Side-chain edits in a minibinder against a DUF4440 domain protein

The binder covers a surface made mostly of β-strands on a DUF4440 domain-containing protein from Eubacteriales Family XII. Incertae Sedis. It has 63 residues and meets this surface with two helices and their neighbouring loops. All structures and binding effects described here come from computation, not experiment.

Target sequence: MERSLDQIRKDIDKGNAKWIQAWKNQDSVALSNAFHPNGAILTDGGAMMHGRKEIAEGIGQTMKRIGRAVFTIETIDVYHVDGDIYEKGKYTLTTEHTEDSSGNFVVVWKYGEDGELYFYRDIGI

Starting binder: MSESEELEGLSREERLELVVKIFIELLKDQGPEFIDKFEEAFEEHPVTKSPKFLKFVERVRRR

Here is the predicted structure of the unmutated complex.
């Protein structure tokens, strides 16, 4: 992969916007489609959801429990190694039904065969 | 610090070590059970094979 860091950052912003919009809309299918087919989420509660089906189902249950959710995302550092992209950042989360929270995250991103950038591994604390 | 400045003049191995550091920083206060799940999610990934990462895991499991 020969993309510039500027292009990679724009693609990360696009993917993070999909994440933010999906949570705001309580749309677990849209969220799962932002992931690579082999993508996975490891949550701070310890659940691991692997693949789009598990992500849509598990996140869908979370969306029902917490209600409408508004994330903010701040990208702090981006690294590109061996075709994988690593984003270090901070998030805030406001929901209808639970306390506000914030934390640190690392996302591994991977370009698909369609040239679009997808969440590959999402780890939030 | 910009991503471009961090990557200038760095070898692949040096960049991978920076990546390992961000994962260690993320995971430093987590217990062994979370680390086990992280290793499962990253099966066969170079991050989990790094000597610095392996030493970190050893320290967590000794706590």
């Amino acid at each position: 992969m020969e993309r510039s860091l500027d292009q990679i950052r724009k693609d990360i912003d696009k993917g993070n916007a999909k994440w933010i919009q999906a949570w705001k809309n309580q749309d677990s299918v849209a969220l799962s489609n932002a992931f690579h087919p082999n993508g996975a989420i490891l949550t701070d509660g310890g659940a691991m959801m692997h693949g789009r089906k598990e992500i849509a189902e598990g996140i869908g249950q979370t969306m029902k429990r917490i209600g409408r959710a508004v994330f903010t995302i701040e990208t702090i550092d981006v690294y590109h190694v061996d075709g994988d992209i690593y984003e270090k950042g901070k998030y805030t989360l406001t929901t209808e039904h639970t306390e506000d929270s914030s934390g640190n995250f690392v996302v591994v991103w991977k370009y698909g065969e369609d040239g679009e950038l997808y969440f590959y591994r999402d780890i939030g604390i | 610090m910009s991503e471009s400045e961090e990557l200038e003049g760095l070898s692949r191995e040096e960049r991978l070590e920076l990546v390992v550091k961000i994962f260690i920083e993320l995971l430093k206060d987590q217990g062994p059970e979370f680390i086990d799940k992280f290793e499962e999610a990253f099966e066969e990934h170079p991050v989990t094979k790094s000597p610095k990462f392996l030493k970190f895991v050893e320290r967590v499991r000794r706590r």

Every edit is made in the binder. Each design is built on and compared with the current lead, initially the starting binder.

Design 1. K37V replaces a second-helix lysine that lies against target Leu42 and Gly46 and hydrogen-bonds to the Gly46 backbone. The edit is predicted to hurt binding severely. Valine keeps both neighbours and adds target Met48, but cannot make the hydrogen bond. Its β-branched shape may also suit the helix poorly, and several first-helix contacts lapse.

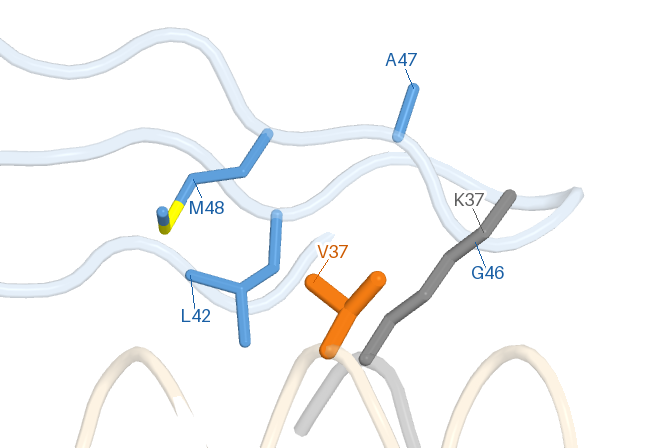
K37V beside target Leu42, Gly46 and Met48, with the old side chain gray, the new one orange and target residues blue. These views use one predicted model apiece and draw its polar contacts as dashes; the discussion ignores those that don't recur across predictions.

Design 2. V19I and E25L alter the first helix, where binder Val19 touches target Tyr79 and Tyr86 and binder Glu25 has no stable partner. Against the current lead, the variant is predicted to bind more weakly. Isoleucine adds target Val81 and leucine finds nothing, while binder Ile22 and Leu26 each lose a contact. Extra bulk at 19 may displace the helix, though either edit could be responsible.

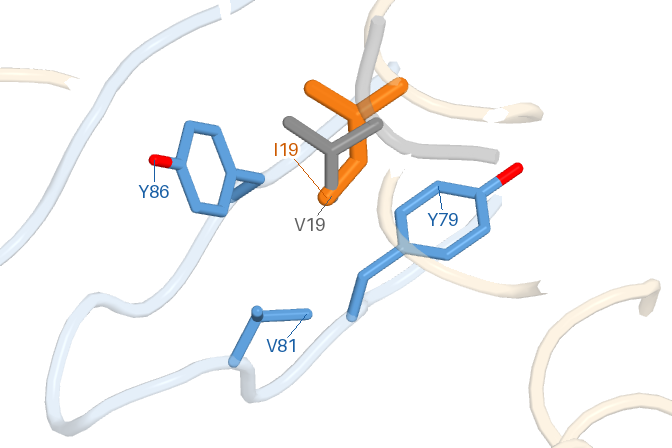
V19I with target Tyr79, Val81 and Tyr86.

Design 3. S4D changes a loop serine that grazes target Leu5, and F42M a second-helix phenylalanine resting on target Val108, Arg121 and Ile123. The pair is expected to strengthen the complex, and both edits are carried forward. Aspartate settles against Leu5, methionine retains only Arg121, and binder Glu43 gains a salt bridge to that arginine. A flexible side chain at 42 may fit more easily, but neither edit can be credited alone.

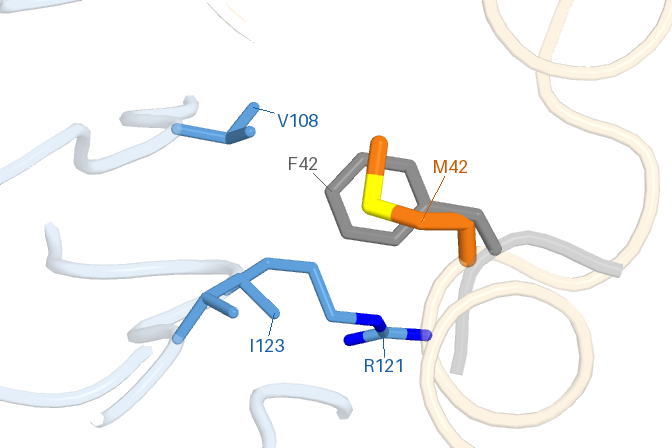
F42M with target Val108, Arg121 and Ile123.

Design 4. L7K and L16N replace a loop leucine on target Tyr79 and a first-helix leucine on target Val81. Predicted binding deteriorates relative to the current lead. Both contacts persist, and lysine adds a salt bridge to target Asp77. That bridge may not repay the loss of two hydrophobic side chains, and asparagine is also a poor helix former.

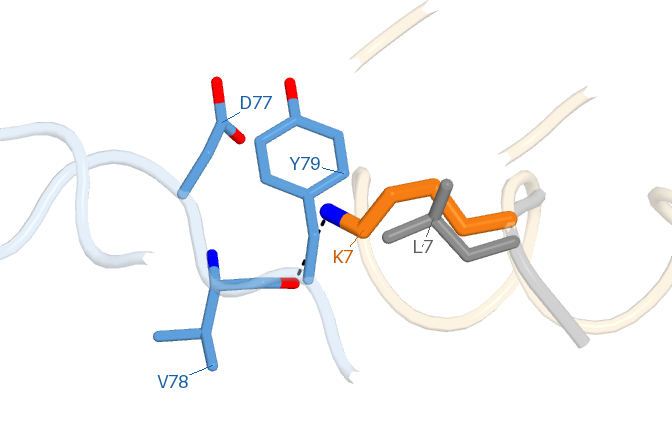
L7K with target Asp77, Val78 and Tyr79.

Design 5. V19L changes the valine on target Tyr79 and Tyr86, while H45I replaces a loop histidine hydrogen-bonded to target Asp84 and Tyr86. Together they hurt binding in the model. Isoleucine still touches Tyr86 but forfeits both hydrogen bonds. Leucine reaches target Val81, and binder Ile22 and Leu26 again lose contacts, so crowding at 19 and lost polar bonds are both plausible causes.

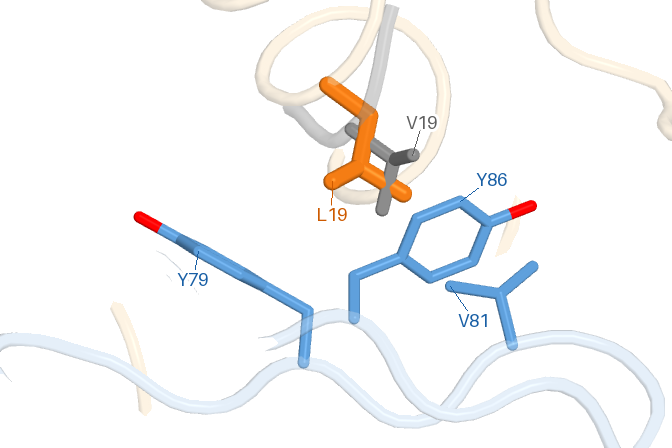
V19L with target Tyr79, Val81 and Tyr86.

Design 6. E3D shortens a loop glutamate near the like-charged target Asp77, and L27Q replaces a first-helix leucine that only brushes target Ile125. The variant is predicted to bind far more weakly than the current lead. No reliable bound arrangement emerges, so new contacts cannot be assigned. Leu27 may support the binder's own fold, but the cause is unresolved.

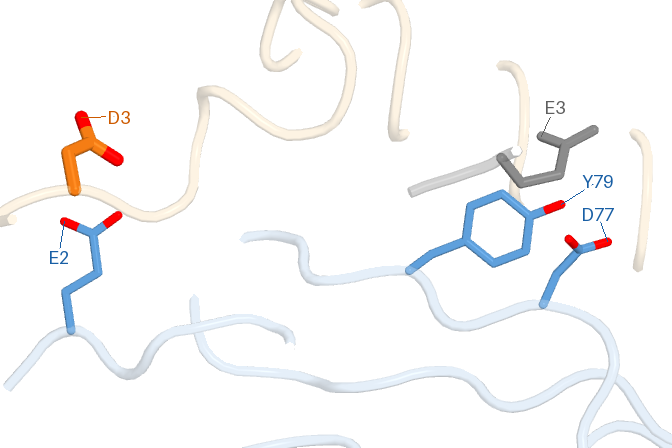
E3D, overlaid on the earlier design's pose, with target Glu2, Asp77 and Tyr79.

Design 7. H45Y alone replaces the histidine bonded to target Asp84 and Tyr86. It is expected to strengthen the complex and joins the current lead. Tyrosine gives up those hydrogen bonds and lies against target Asp84, Val108 and Tyr120. Binder Met42 gains target Val108, and binder Glu44 takes over the salt bridge to target Arg121. The larger ring probably covers this partly hydrophobic patch better.

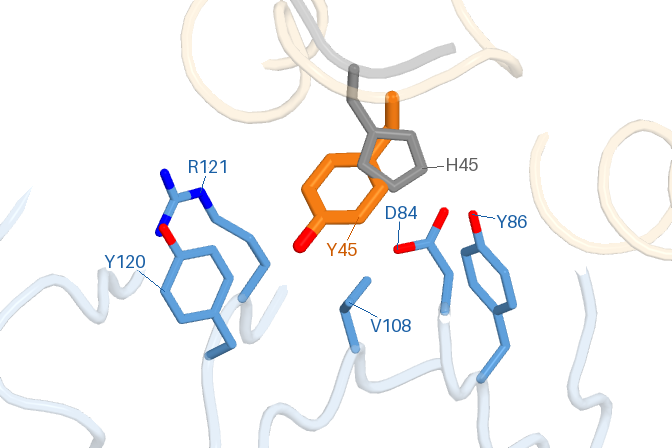
H45Y with target Asp84, Tyr86, Val108, Tyr120 and Arg121.

Design 8. Q30E puts a charge on the loop between the helices, where glutamine touches target Ile125. Computed binding holds steady, and the edit is not kept. Glutamate has no lasting target contact, which suggests that this peripheral interaction contributes little.

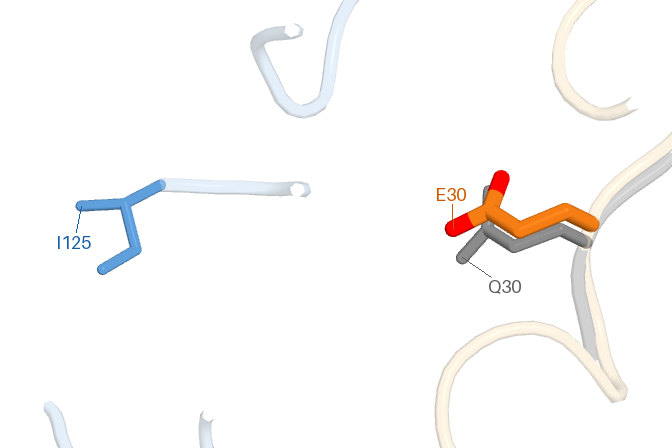
Q30E with target Ile125.

Design 9. R12Q and L18V alter the first helix, where arginine forms a salt bridge with target Asp82 and leucine touches target Tyr79. The pair neither helps nor hurts predicted binding, leaving the current lead in place. Glutamine hydrogen-bonds to the Asp82 backbone and valine still reaches Tyr79, so each may be an adequate substitute.

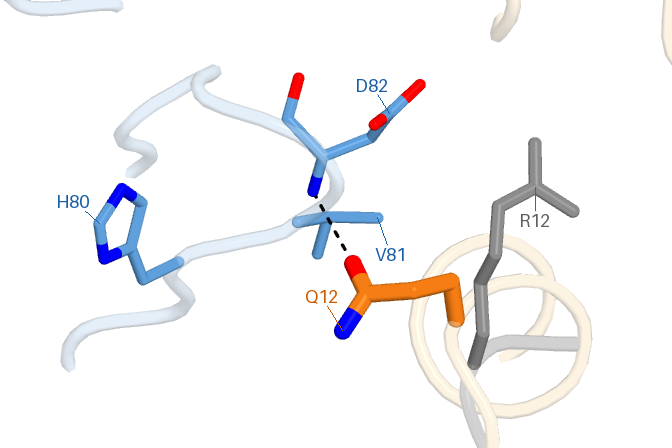
R12Q with target His80, Val81 and Asp82.

Design 10. F23M and L27M change two first-helix residues: a phenylalanine on target Tyr86 and Val106, and a leucine with no consistent target contact. The variant is modelled as a weaker binder than the current lead. Binder Met23 keeps both partners and Met27 gains none, while the second helix loses contacts with target Gly46 and Met48. Methionine may fill the ring's space less well, or either edit may disturb packing between the helices.

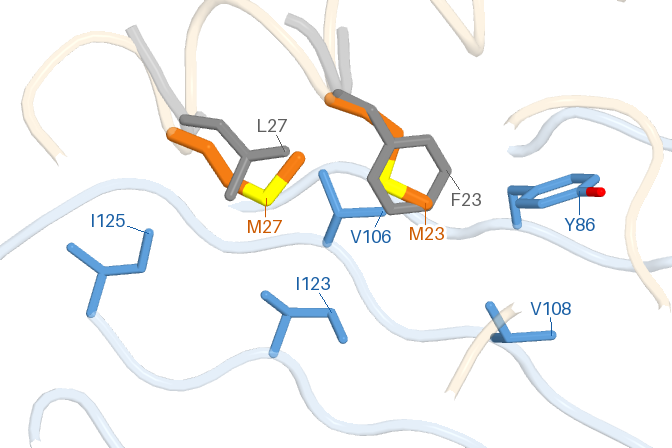
F23M and L27M with target Tyr86, Val106, Val108, Ile123 and Ile125.

Design 11. F23W alone enlarges the ring that sits on target Tyr86 and Val106. It is expected to weaken the complex greatly. Tryptophan keeps Val106 but trades Tyr86 for target Ile123, which binder Leu26 no longer touches. The indole is probably too bulky for a site fitted to phenylalanine.

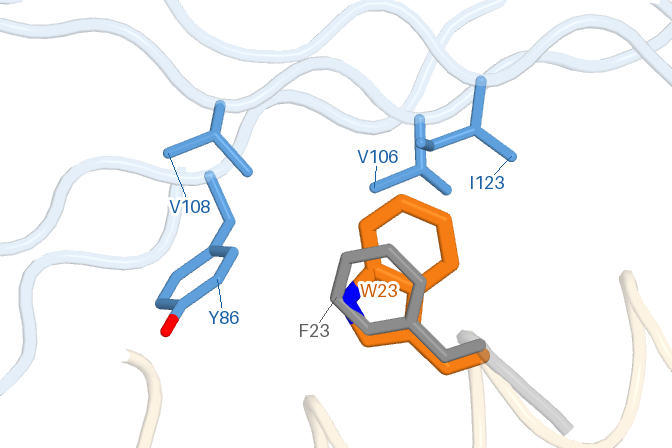
F23W with target Tyr86, Val106, Val108 and Ile123.

Design 12. E3T removes a loop charge that now only skims target Glu2. Predicted binding stays level with the current lead, which is retained. Threonine makes just glancing contact with target Asp77, consistent with a position at the fringe of the interface.

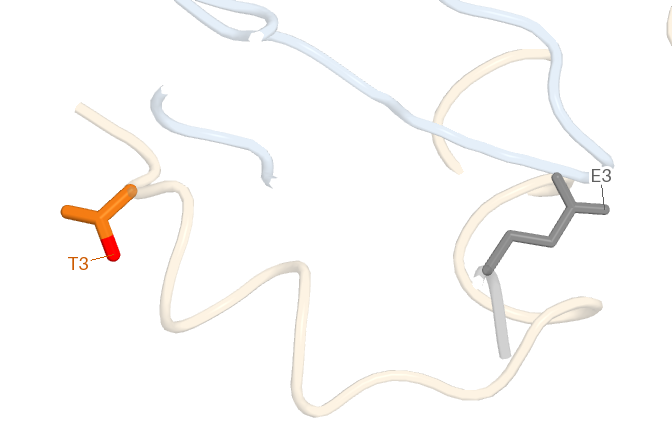
E3T, with the old binder overlaid on the new pose and no target residue near enough to draw.

Design 13. I22M replaces a first-helix isoleucine touching target Tyr79, Lys88 and Val106. The edit helps predicted binding and is carried forward. Methionine keeps all three partners and adds target Tyr86. The gain may owe less to that contact than to removing a rigid, β-branched side chain from the helix.

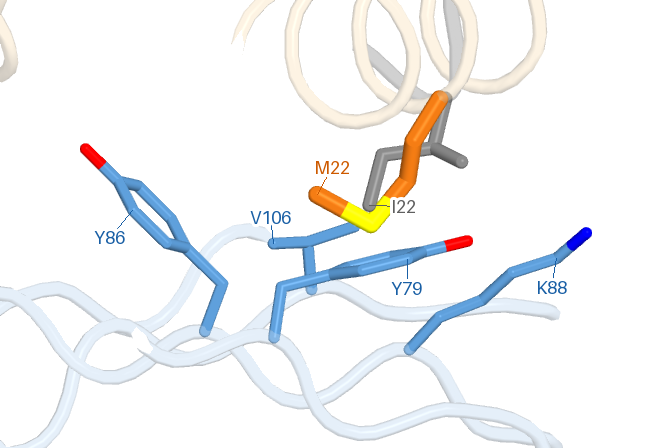
I22M with target Tyr79, Tyr86, Lys88 and Val106.

Design 14. A41F enlarges a second-helix alanine whose backbone hydrogen-bonds to target Arg121. The variant and the current lead are predicted to bind about equally, so the lead stands. The ring spreads over target Ala40, Ile41, Leu42, Met48 and Arg121 through Ile123. However, the hydrogen bond disappears and binder Phe34, Lys37 and Met42 each lose a contact, so gains and losses probably cancel.

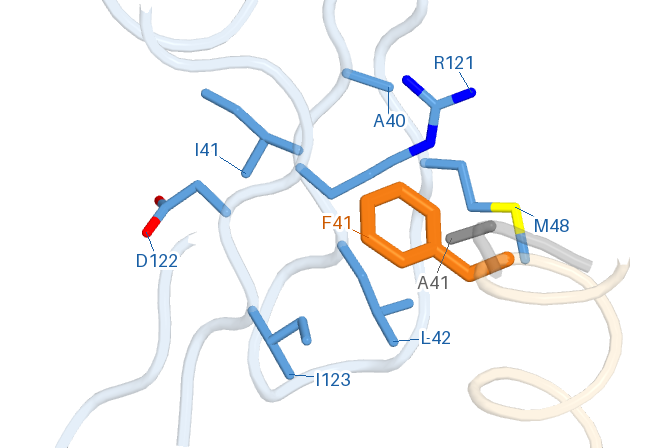
A41F with target Leu42, Met48, Arg121 and Ile123.

Design 15. L26Y replaces a first-helix leucine nestled among target Asn104, Phe105, Val106, Ile123 and Ile125. It is expected to weaken the complex sharply. Tyrosine hydrogen-bonds to the backbone of target Ile123 and Gly124, but of the original partners keeps only Val106 and Ile123. The helix also loses contact with target Val81, suggesting that the long ring pushes it out of position.

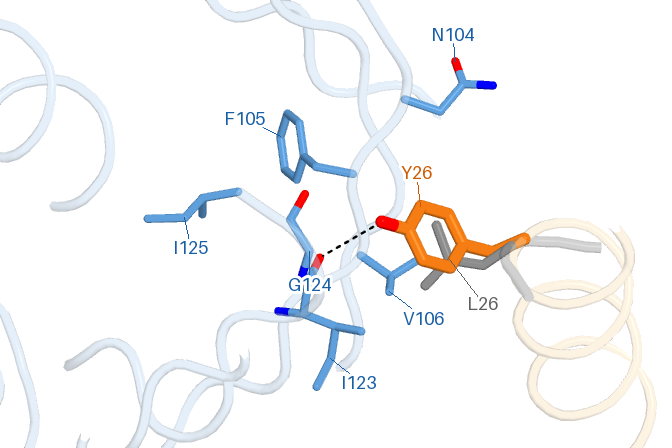
L26Y with target Asn104, Phe105, Val106, Ile123, Gly124 and Ile125.

Design 16. E6R reverses the charge of a loop residue with no regular target partner, while A41F again replaces the alanine bonded to target Arg121. Computed binding is essentially unchanged, and neither edit is adopted. Arginine finds no partner either, and phenylalanine repeats its earlier exchange of contacts, so the charge at 6 appears unimportant.

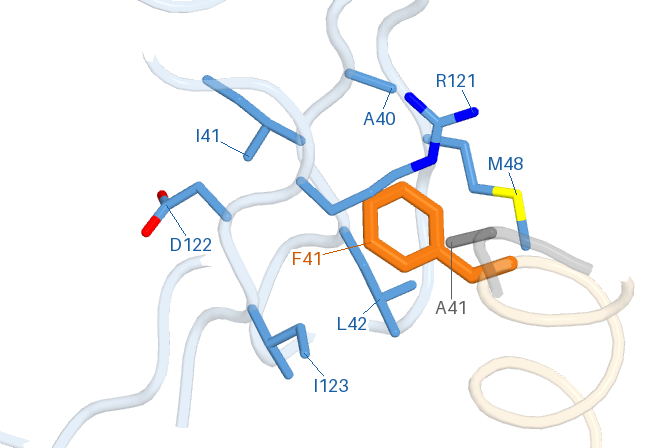
A41F with target Ala40, Ile41, Leu42, Met48 and Arg121 through Ile123.

Design 17. M22A trims the methionine that touches target Tyr79, Tyr86, Lys88 and Val106. The edit neither helps nor hurts predicted binding, and methionine stays. Alanine is only just within reach of Lys88 and Val106, so the contacts do not explain the result. Both residues favor helices, which may be their shared advantage over isoleucine.

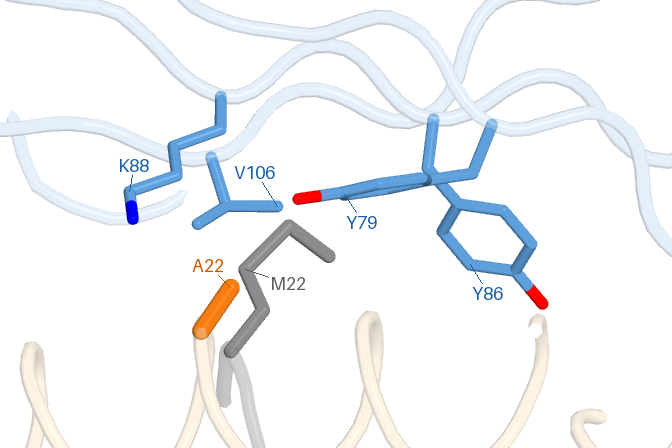
M22A with target Tyr79, Tyr86, Lys88 and Val106.

Design 18. K37E reverses the charge of the lysine on target Leu42 and Gly46, whose hydrogen bond has been absent since design 3. The variant is predicted to bind about as well as the current lead and is not adopted. Glutamate keeps only Leu42. Positive charge thus seems dispensable, and the earlier valine penalty may reflect shape, although that design had a different background.

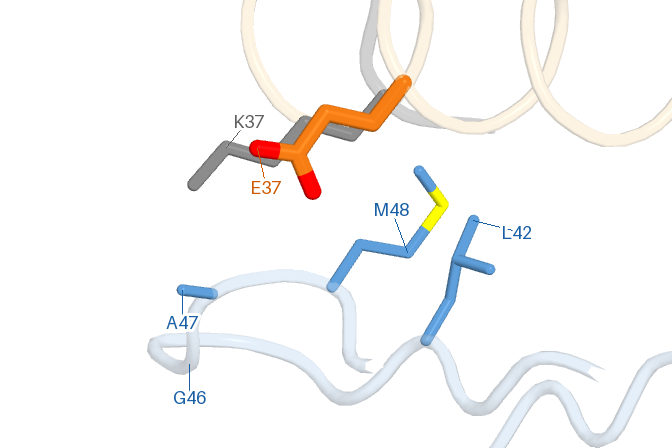
K37E with target Leu42, Gly46 and Met48.

The best design overall is design 13, carrying S4D, I22M, F42M and H45Y. Its interface is modelled with confidence, and it is predicted to bind far better than the starting binder.

Final binder: MSEDEELEGLSREERLELVVKMFIELLKDQGPEFIDKFEEAMEEYPVTKSPKFLKFVERVRRR

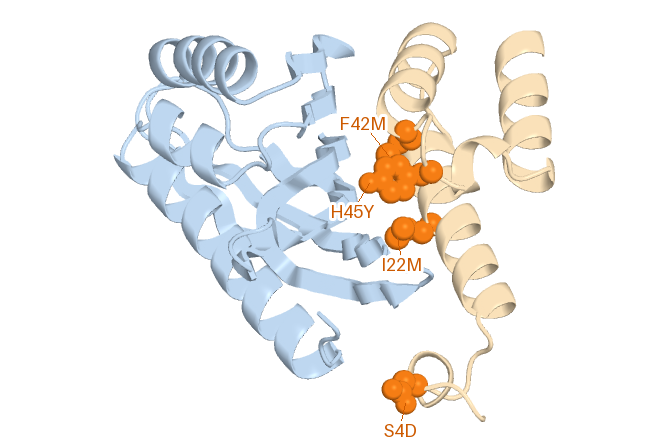
The final complex, with the target pale blue, the binder pale orange and side chains that differ from the start as orange spheres.

The predictions favor closely fitted hydrophobic side chains over target Tyr79, Tyr86, Val106, Ile123 and Ile125. On the first helix, that means leucine at 26, phenylalanine at 23, probably valine at 19, and methionine or alanine at 22. Binder Phe34 and Phe38 cover target Ile123 from the second helix, though neither is varied here. Tyrosine at 45 is favored beside target Val108 and Tyr120, while support for methionine at 42 and aspartate at 4 comes only as a pair.

Binder positions 3, 6, 12, 18, 30 and 41 tolerate at least one substitution without predicted gain, and 37 accepts lysine or glutamate. The predictions argue against larger rings at 23 and 26 and valine at 37, and, less directly, against polar replacements for the leucines at 7, 16 and 27. Added contacts or hydrogen bonds are not expected to help when they disturb the packing already in place.